The surface this binder covers is a mostly helical patch on ethanolamine-phosphate cytidylyltransferase, where valine and isoleucine side chains lie among asparagines and charged residues. The binder is an 86-residue minibinder.

Target sequence: MNYDIPFPFLGRGRAAVATPTTPPSLSALKRPVARTILTYGGFDGFHTGHGDWLRQLSQLGSDLVVGCHSDAFCTRLGQPAQKGFAARRAVLERCRFVSRVIPLETWDQTRSDIVNYNVSVLALPEHIRLPMSGLDEIVQVLRLPMRHRQTASRFSA

Starting design: SAELERRAAAVRGILVDFYRIDLEARGGVLTPDREDKIRKLARPEARELAAVGLPPEQLYRAAYEKYRRQFSPEVVERIRRKHGLQ

Structure prediction before any mutation:
């Protein structure tokens, strides 16, 4: 099995062609390149709009990481959570679209999250504004609408 | 300029170390993709700090003070030890 390098063939007899990097398995080649999607939110009172959001994002890559606002962070943002962080996390962890849930303590952790989870796409609801710039050099930043909870319950059929 | 570049490089090292040590402390692996992300994150922040015009030792402290709140006490202590910070 040869590496398929789309490199123009300029000559023949390169012995280095025989060296060594074992190609990934065929099943690894048929999966999307690991492409981690990161999103943030409170997810307080989980509803169909949240589910549709997570489903939509999971289609963008192989792994969806959700940064769930900590209780302290919710309060700091002026929106104290009705459900505690552990309960909100547990609901998210049961969602089949979610690969991992991490606590979001401050916006400042965003750069660390991108590194630690090797994020390719940062997908945010339109109402979330990060107080930092320059992220588009290291991730694709997407801003998408998220459906509101009351209206979303009418469309869940 | 060469002087701004030297000051930026001095600061960039501590910023890079914060990300690397944090990754290691979380059990992560420093892959080429992660290393590239770390370098791209640290570069503009280092230039911003260096542009303030502080002497090199004050730049190290400014970088340390900026980042020590974002990382665990373990990471901060390792940074302090590695970089000779009070």
């Amino acid at each position: 099995m040869n590496y398929d390098i789309p490199f123009p063939f300029l000559g023949r007899g390169r012995a280095a062609v025989a060296t060594p990097t074992t190609p990934p398995s065929l099943s690894a080649l048929k999966r999307p390149v690991a492409r981690t999607i990161l999103t943030y939110g409170g997810f307080d009172g989980f509803h169909t709009g949240h589910g549709d959001w997570l489903r939509q994002l999971s289609q963008l890559g192989s792994d969806l990481v959700v940064g769930c606002h900590s209780d302290a962070f919710c309060t700091r943002l002026g929106q104290p959570a009705q459900k505690g962080f552990a309960a909100r996390r547990a609901v998210l962890e049961r969602c089949r679209f979610v690969s991992r849930v991490i606590p979001l303590e401050t916006w400042d952790q965003t750069r660390s999250d991108i590194v630690n989870y090797n994020v390719s796409v940062l997908a945010l609801p339109e109402h979330i504004r990060l107080p930092m710039s320059g992220l588009d050099e290291i991730v694709q930043v997407l801003r998408l609408p998220m459906r509101h909870r009351q209206t979303a319950s009418r469309f869940s059929a | 300029s060469a002087e701004l570049e030297r000051r930026a490089a001095a600061v960039r090292g501590i910023l890079v170390d914060f990300y690397r040590i944090d990754l290691e402390a979380r059990g992560g692996v420093l892959t080429p993709d992660r290393e590239d992300k770390i370098r791209k994150l640290a570069r503009p922040e280092a230039r911003e700090l260096a542009a303030v015009g502080l002497p090199p030792e004050q730049l190290y402290r400014a970088a340390y003070e900026k980042y020590r709140r974002q990382f665990s006490p373990e990471v901060v202590e390792r940074i302090r030890r590695k970089h000779g910070l009070q």

Every structure and outcome here is computed, so each verdict comes from a prediction of the interface and none from an experiment.

At the start, the binder's first helix lies against target Arg111, Ser112 and Asn116. Its second helix covers target Val115, Asn118 and Ile138, and its third reaches target Asp108. Each round makes one edit to the best design so far.

## Round 1: p.Asp33Phe

We begin in the binder's second helix with p.Asp33Phe, which scores far below the starting design. The aspartate only grazes target Asn118, yet with a bulky aromatic ring in its place, the binder cannot be placed reliably on the target. So faint a contact does not explain the loss.

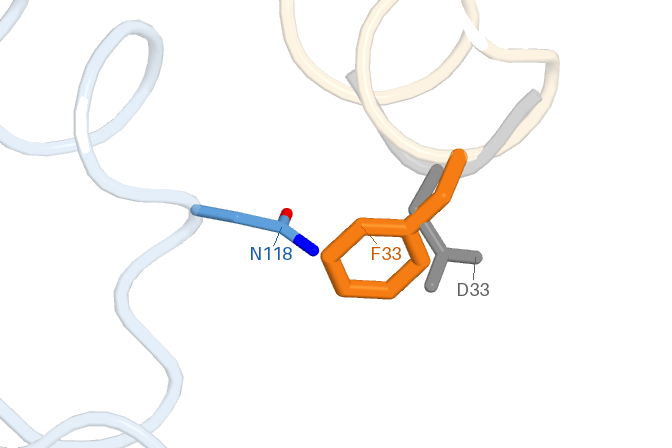
Here p.Asp33Phe is overlaid on the earlier pose beside target Asn118, with the old side chain gray, the new one orange and target residues blue. Throughout, dashed lines are the polar contacts of just the one model drawn; a bond that most other predictions lack is treated as absent in the text.

## Round 2: p.Leu23Gln

In the first helix, p.Leu23Gln gives a much poorer predicted binder. Leucine rests against target Asn116, whereas glutamine leaves the binding arrangement uncertain. An amide might seem a natural partner for asparagine, but this position probably needs nonpolar packing.

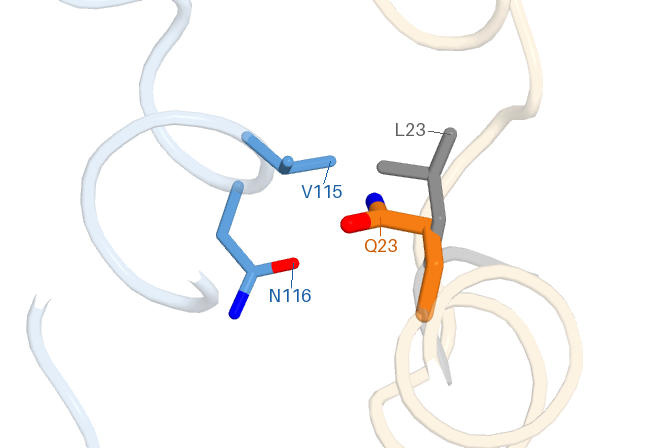
The edit p.Leu23Gln is shown with target Val115 and Asn116.

## Round 3: p.Ile38Pro

With p.Ile38Pro, the design is predicted to bind far more weakly. Isoleucine makes a hydrophobic contact from the second helix to target Val115, and with proline no dependable complex emerges. Proline lacks a backbone amide hydrogen, so it may disturb the helix as well as the packing.

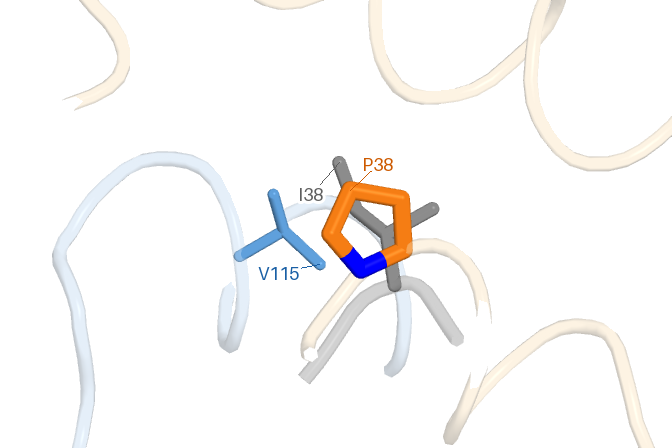
Laid onto the earlier pose, p.Ile38Pro appears beside target Val115.

## Round 4: p.Ile38Leu

At the same position, p.Ile38Leu also scores far below the starting design. Leucine is hydrophobic and comfortable in helices, yet the binder again lacks a trustworthy placement. Together, these rounds suggest that the particular branched shape of isoleucine matters against target Val115.

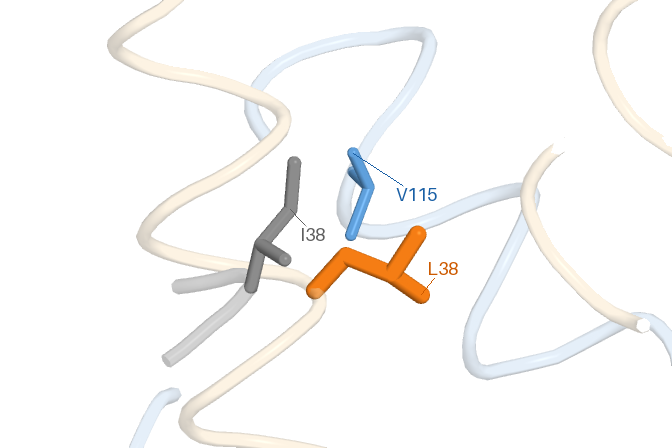
This view shows p.Ile38Leu and target Val115.

## Round 5: p.Asp33Leu

Next comes p.Asp33Leu, a much poorer predicted binder. The aspartate's glancing contact with target Asn118 gives way to an uncertain complex. Leucine is smaller than phenylalanine, so the trouble at this position extends beyond large rings.

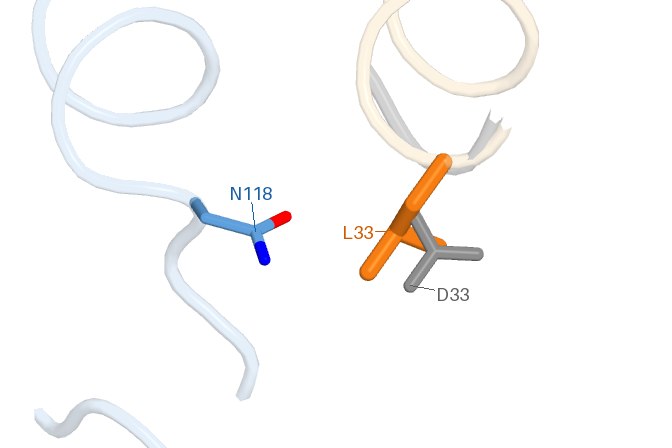
Target Asn118 is drawn next to p.Asp33Leu.

## Round 6: p.Asp33His

The edit p.Asp33His is likewise predicted to bind far more weakly. Histidine offers polarity near target Asn118, but the docking remains unreliable. All three replacements remove a negative charge and add bulk, so perhaps the small acid supports the binder's own helix or charge balance. We still hold the starting design.

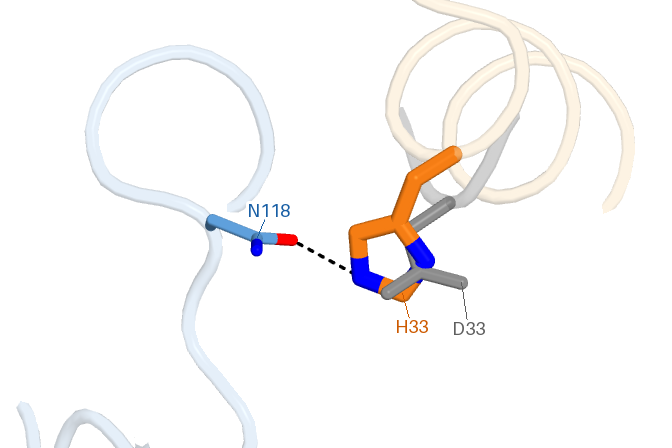
The close-up shows p.Asp33His with target Asn118.

## Round 7: p.Arg26Leu

Back in the first helix, p.Arg26Leu scores above the starting design and is carried forward. Leucine lies against target Asn116, as arginine did. Elsewhere, binder Lys37 gains contact with target Ile138, and binder Gln70 gains a hydrogen bond to target Arg111. A compact, uncharged side chain may provide the same packing while letting the rest of the interface settle.

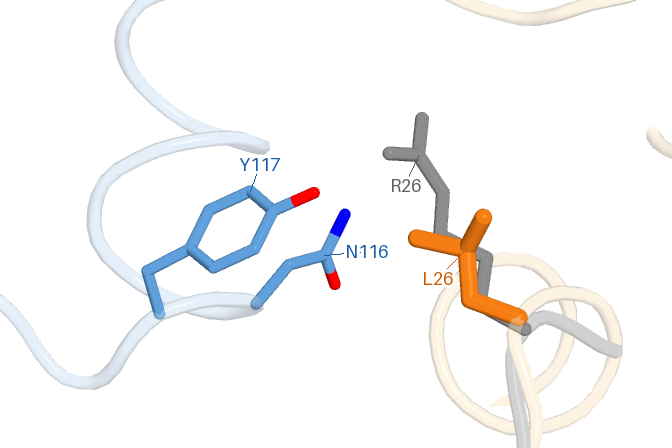
Target Asn116 and Tyr117 accompany p.Arg26Leu.

## Round 8: p.Gln70Glu

In the third helix, p.Gln70Glu scores far below the best design so far. Glutamine touches target Asp108 and hydrogen bonds to target Arg111. Glutamate makes a salt bridge with that arginine, but also holds a negative charge against Asp108, and binder Leu23 loses contact with target Asn116. The repulsion plausibly outweighs the new attraction.

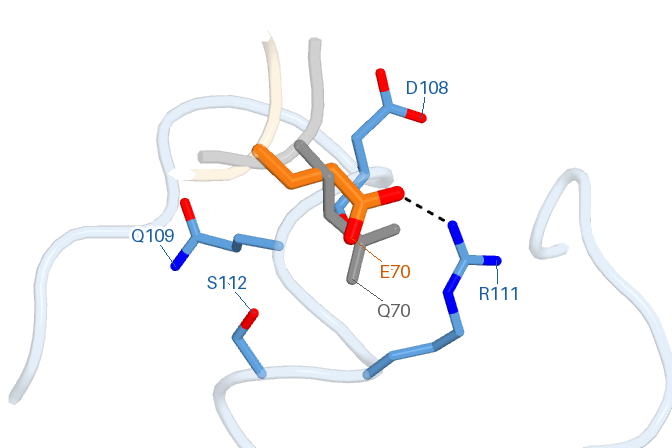
We see p.Gln70Glu among target Asp108, Gln109, Arg111 and Ser112.

## Round 9: p.Glu45Gln

The reverse swap in the second helix, p.Glu45Gln, scores about level with the best design so far and is not kept. The salt bridge to target Arg111 becomes simple packing, and binder Gln70 loses its hydrogen bond to the same arginine. Apparently neither polar interaction is essential here.

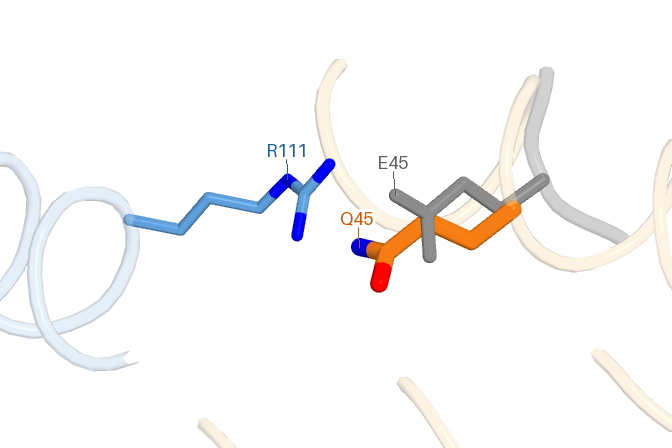
The edit p.Glu45Gln is drawn with target Arg111.

## Round 10: p.Lys40Thr

With p.Lys40Thr, also in the second helix, we get a much poorer predicted binder. Lysine leans on target Ile138, while threonine touches both Ile138 and Glu137. The binder shifts, and its Glu45 gains packing against target Arg111, but its Leu23 leaves target Asn116 and its Lys37 loses packing against target Val115 and Asn118. The short, branched residue seems to gain local contact at the expense of the wider fit.

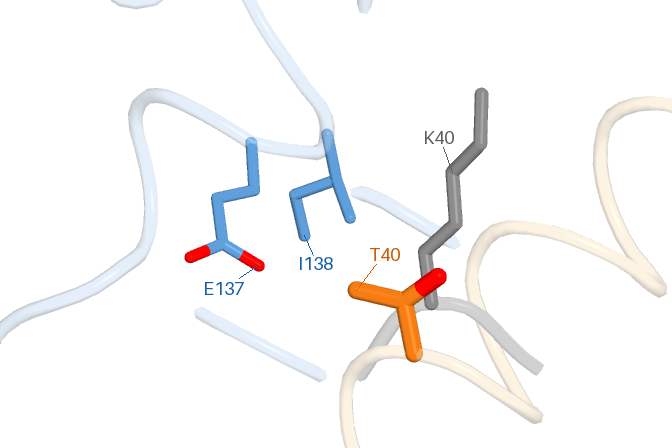
Target Glu137 and Ile138 are shown with p.Lys40Thr.

## Round 11: p.Tyr19Ile

The first-helix edit p.Tyr19Ile is predicted to bind much more weakly. Tyrosine lies against target Arg111 and Ser112, and with isoleucine the prediction finds no convincing arrangement. A flat aromatic ring is a good partner for arginine, and a branched aliphatic group probably cannot stand in for it.

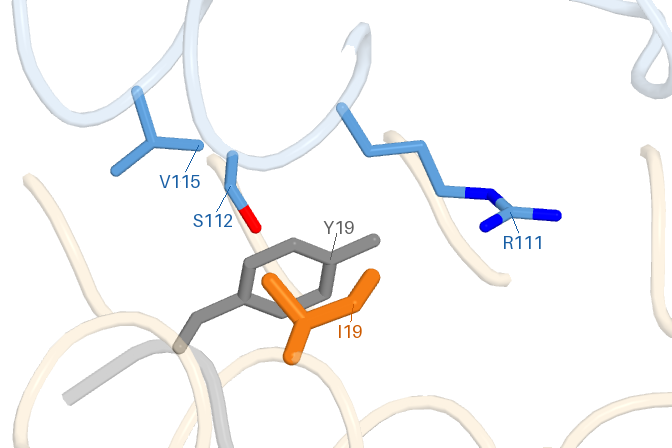
This view places p.Tyr19Ile with target Arg111, Ser112 and Val115.

## Round 12: p.Arg34Gln

In the second helix, p.Arg34Gln makes a better predicted binder and joins p.Arg26Leu in the best design so far. Glutamine keeps the arginine's hydrogen bonds to the backbone of target Val115 and Asn116, and also nestles against target Asn118. The binder shifts, and its Gln70 loses the hydrogen bond to target Arg111. Bonding to backbone requires no charge, and the shorter amide may simply fit more neatly.

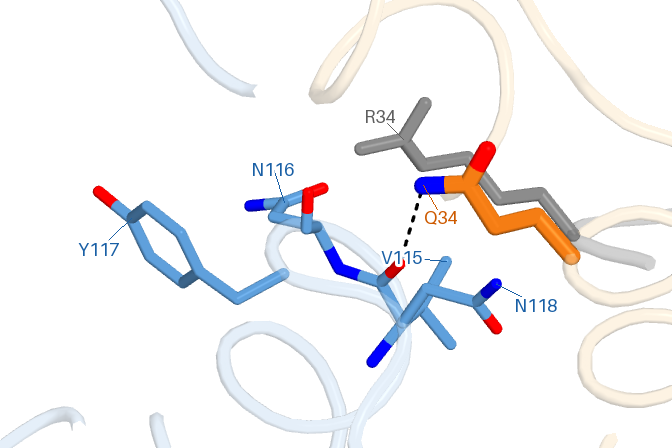
The edit p.Arg34Gln appears with target Val115, Asn116, Tyr117 and Asn118.

## Round 13: p.Gln70Glu

On this updated design, p.Gln70Glu again scores far below the best design so far. Glutamine now hydrogen bonds to target Ser112 while touching target Asp108. Glutamate trades that bond for a salt bridge to target Arg111, and the binder moves. Its charge still sits close to Asp108, which strengthens the case for repulsion.

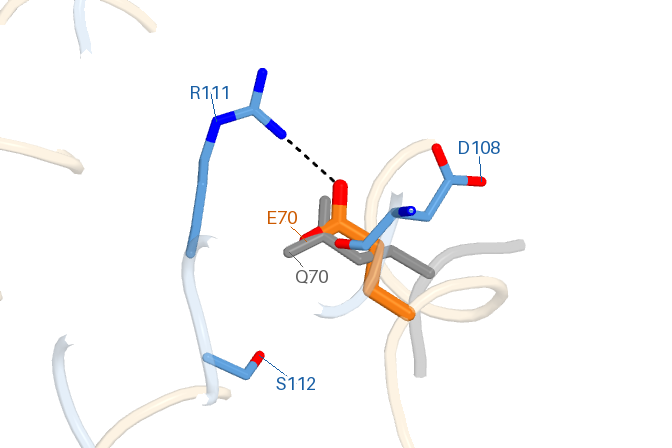
Target Asp108, Arg111 and Ser112 are drawn around p.Gln70Glu.

## Round 14: p.Phe71Asn

In the loop just after the third helix, p.Phe71Asn yields a far poorer predicted binder. Phenylalanine only brushes target Ser112, yet asparagine leaves the binder without a reliable position. The target contact cannot account for this, though the ring may help hold the binder's own fold together.

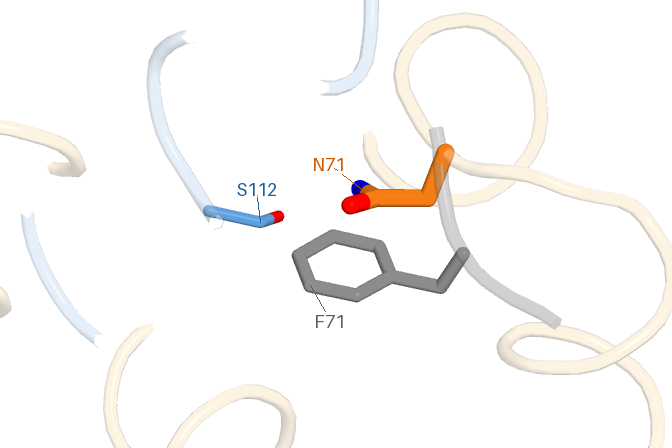
Superimposed on the earlier pose, p.Phe71Asn is shown with target Ser112.

## Round 15: p.Leu23Phe

With p.Leu23Phe, predicted binding is essentially unchanged, so leucine stays. The binder shifts, but the ring meets target Asn116 just as leucine does. Set beside the glutamine result, this suggests that nonpolar character matters more than exact shape at this first-helix position.

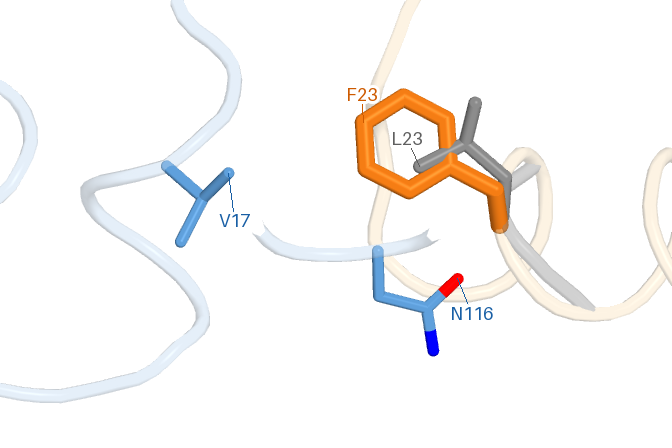
With the old binder laid onto the new pose, p.Leu23Phe appears alongside target Val17 and Asn116.

## Round 16: p.Pro44Lys

The second-helix edit p.Pro44Lys is predicted to bind more tightly than the best design so far, and is kept. Proline has no consistent target contact, whereas lysine reaches Gly134 in a target loop. As the binder shifts, its Tyr19 and Gln70 gain hydrogen bonds to target Arg111, and Tyr19 loses contact with target Val115. The benefit could come from lysine's reach, from removing a proline from the helix, or from both.

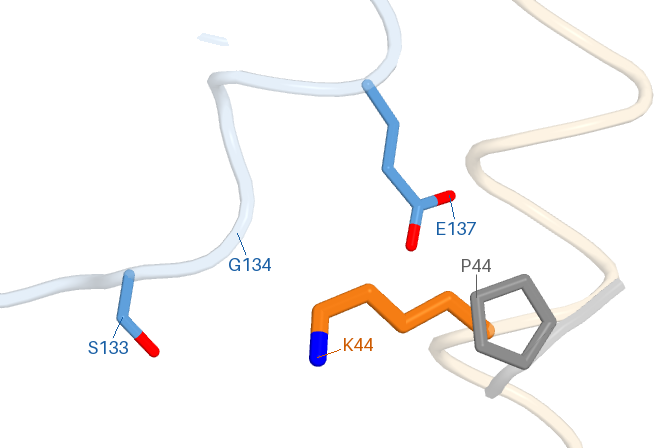
We see p.Pro44Lys with target Ser133, Gly134 and Glu137.

## What this target wants

The best design overall carries p.Arg26Leu + p.Arg34Gln + p.Pro44Lys. It scores far above the start, and its interface is predicted with confidence.

Final design: SAELERRAAAVRGILVDFYRIDLEALGGVLTPDQEDKIRKLARKEARELAAVGLPPEQLYRAAYEKYRRQFSPEVVERIRRKHGLQ

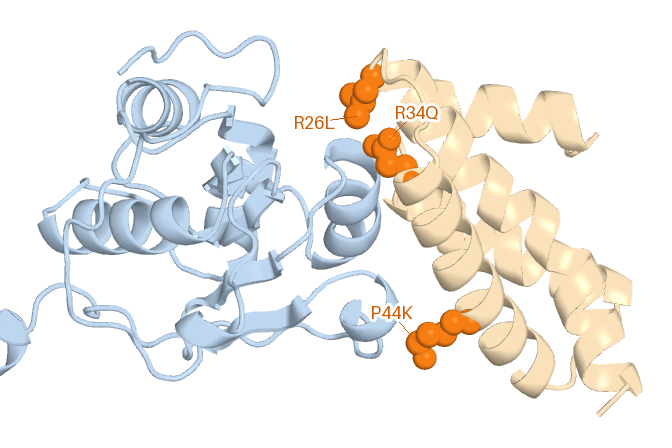
The whole final complex shows the target in pale blue, the binder in pale orange and the side chains that differ from the start as orange spheres.

On the binder's first helix, the predictions favor aromatic Tyr19 against target Arg111, and nonpolar residues at positions 23 and 26 around target Asn116, to which binder Asp22 hydrogen bonds. On the second helix, they favor a neutral amide at 34 bonding to the target backbone, isoleucine at 38 against target Val115, and long lysines at 40 and 44 reaching target Ile138 and Gly134. Binder Lys37 and Leu41 also cover the target's hydrophobic residues, though neither is varied, while position 45 accepts glutamate or glutamine.

The predictions also favor keeping binder Asp33 and Phe71, however little they touch the target. They argue against proline in the second helix, glutamine at binder position 23, and an acid at binder position 70, where neutral glutamine is the better neighbor for target Asp108.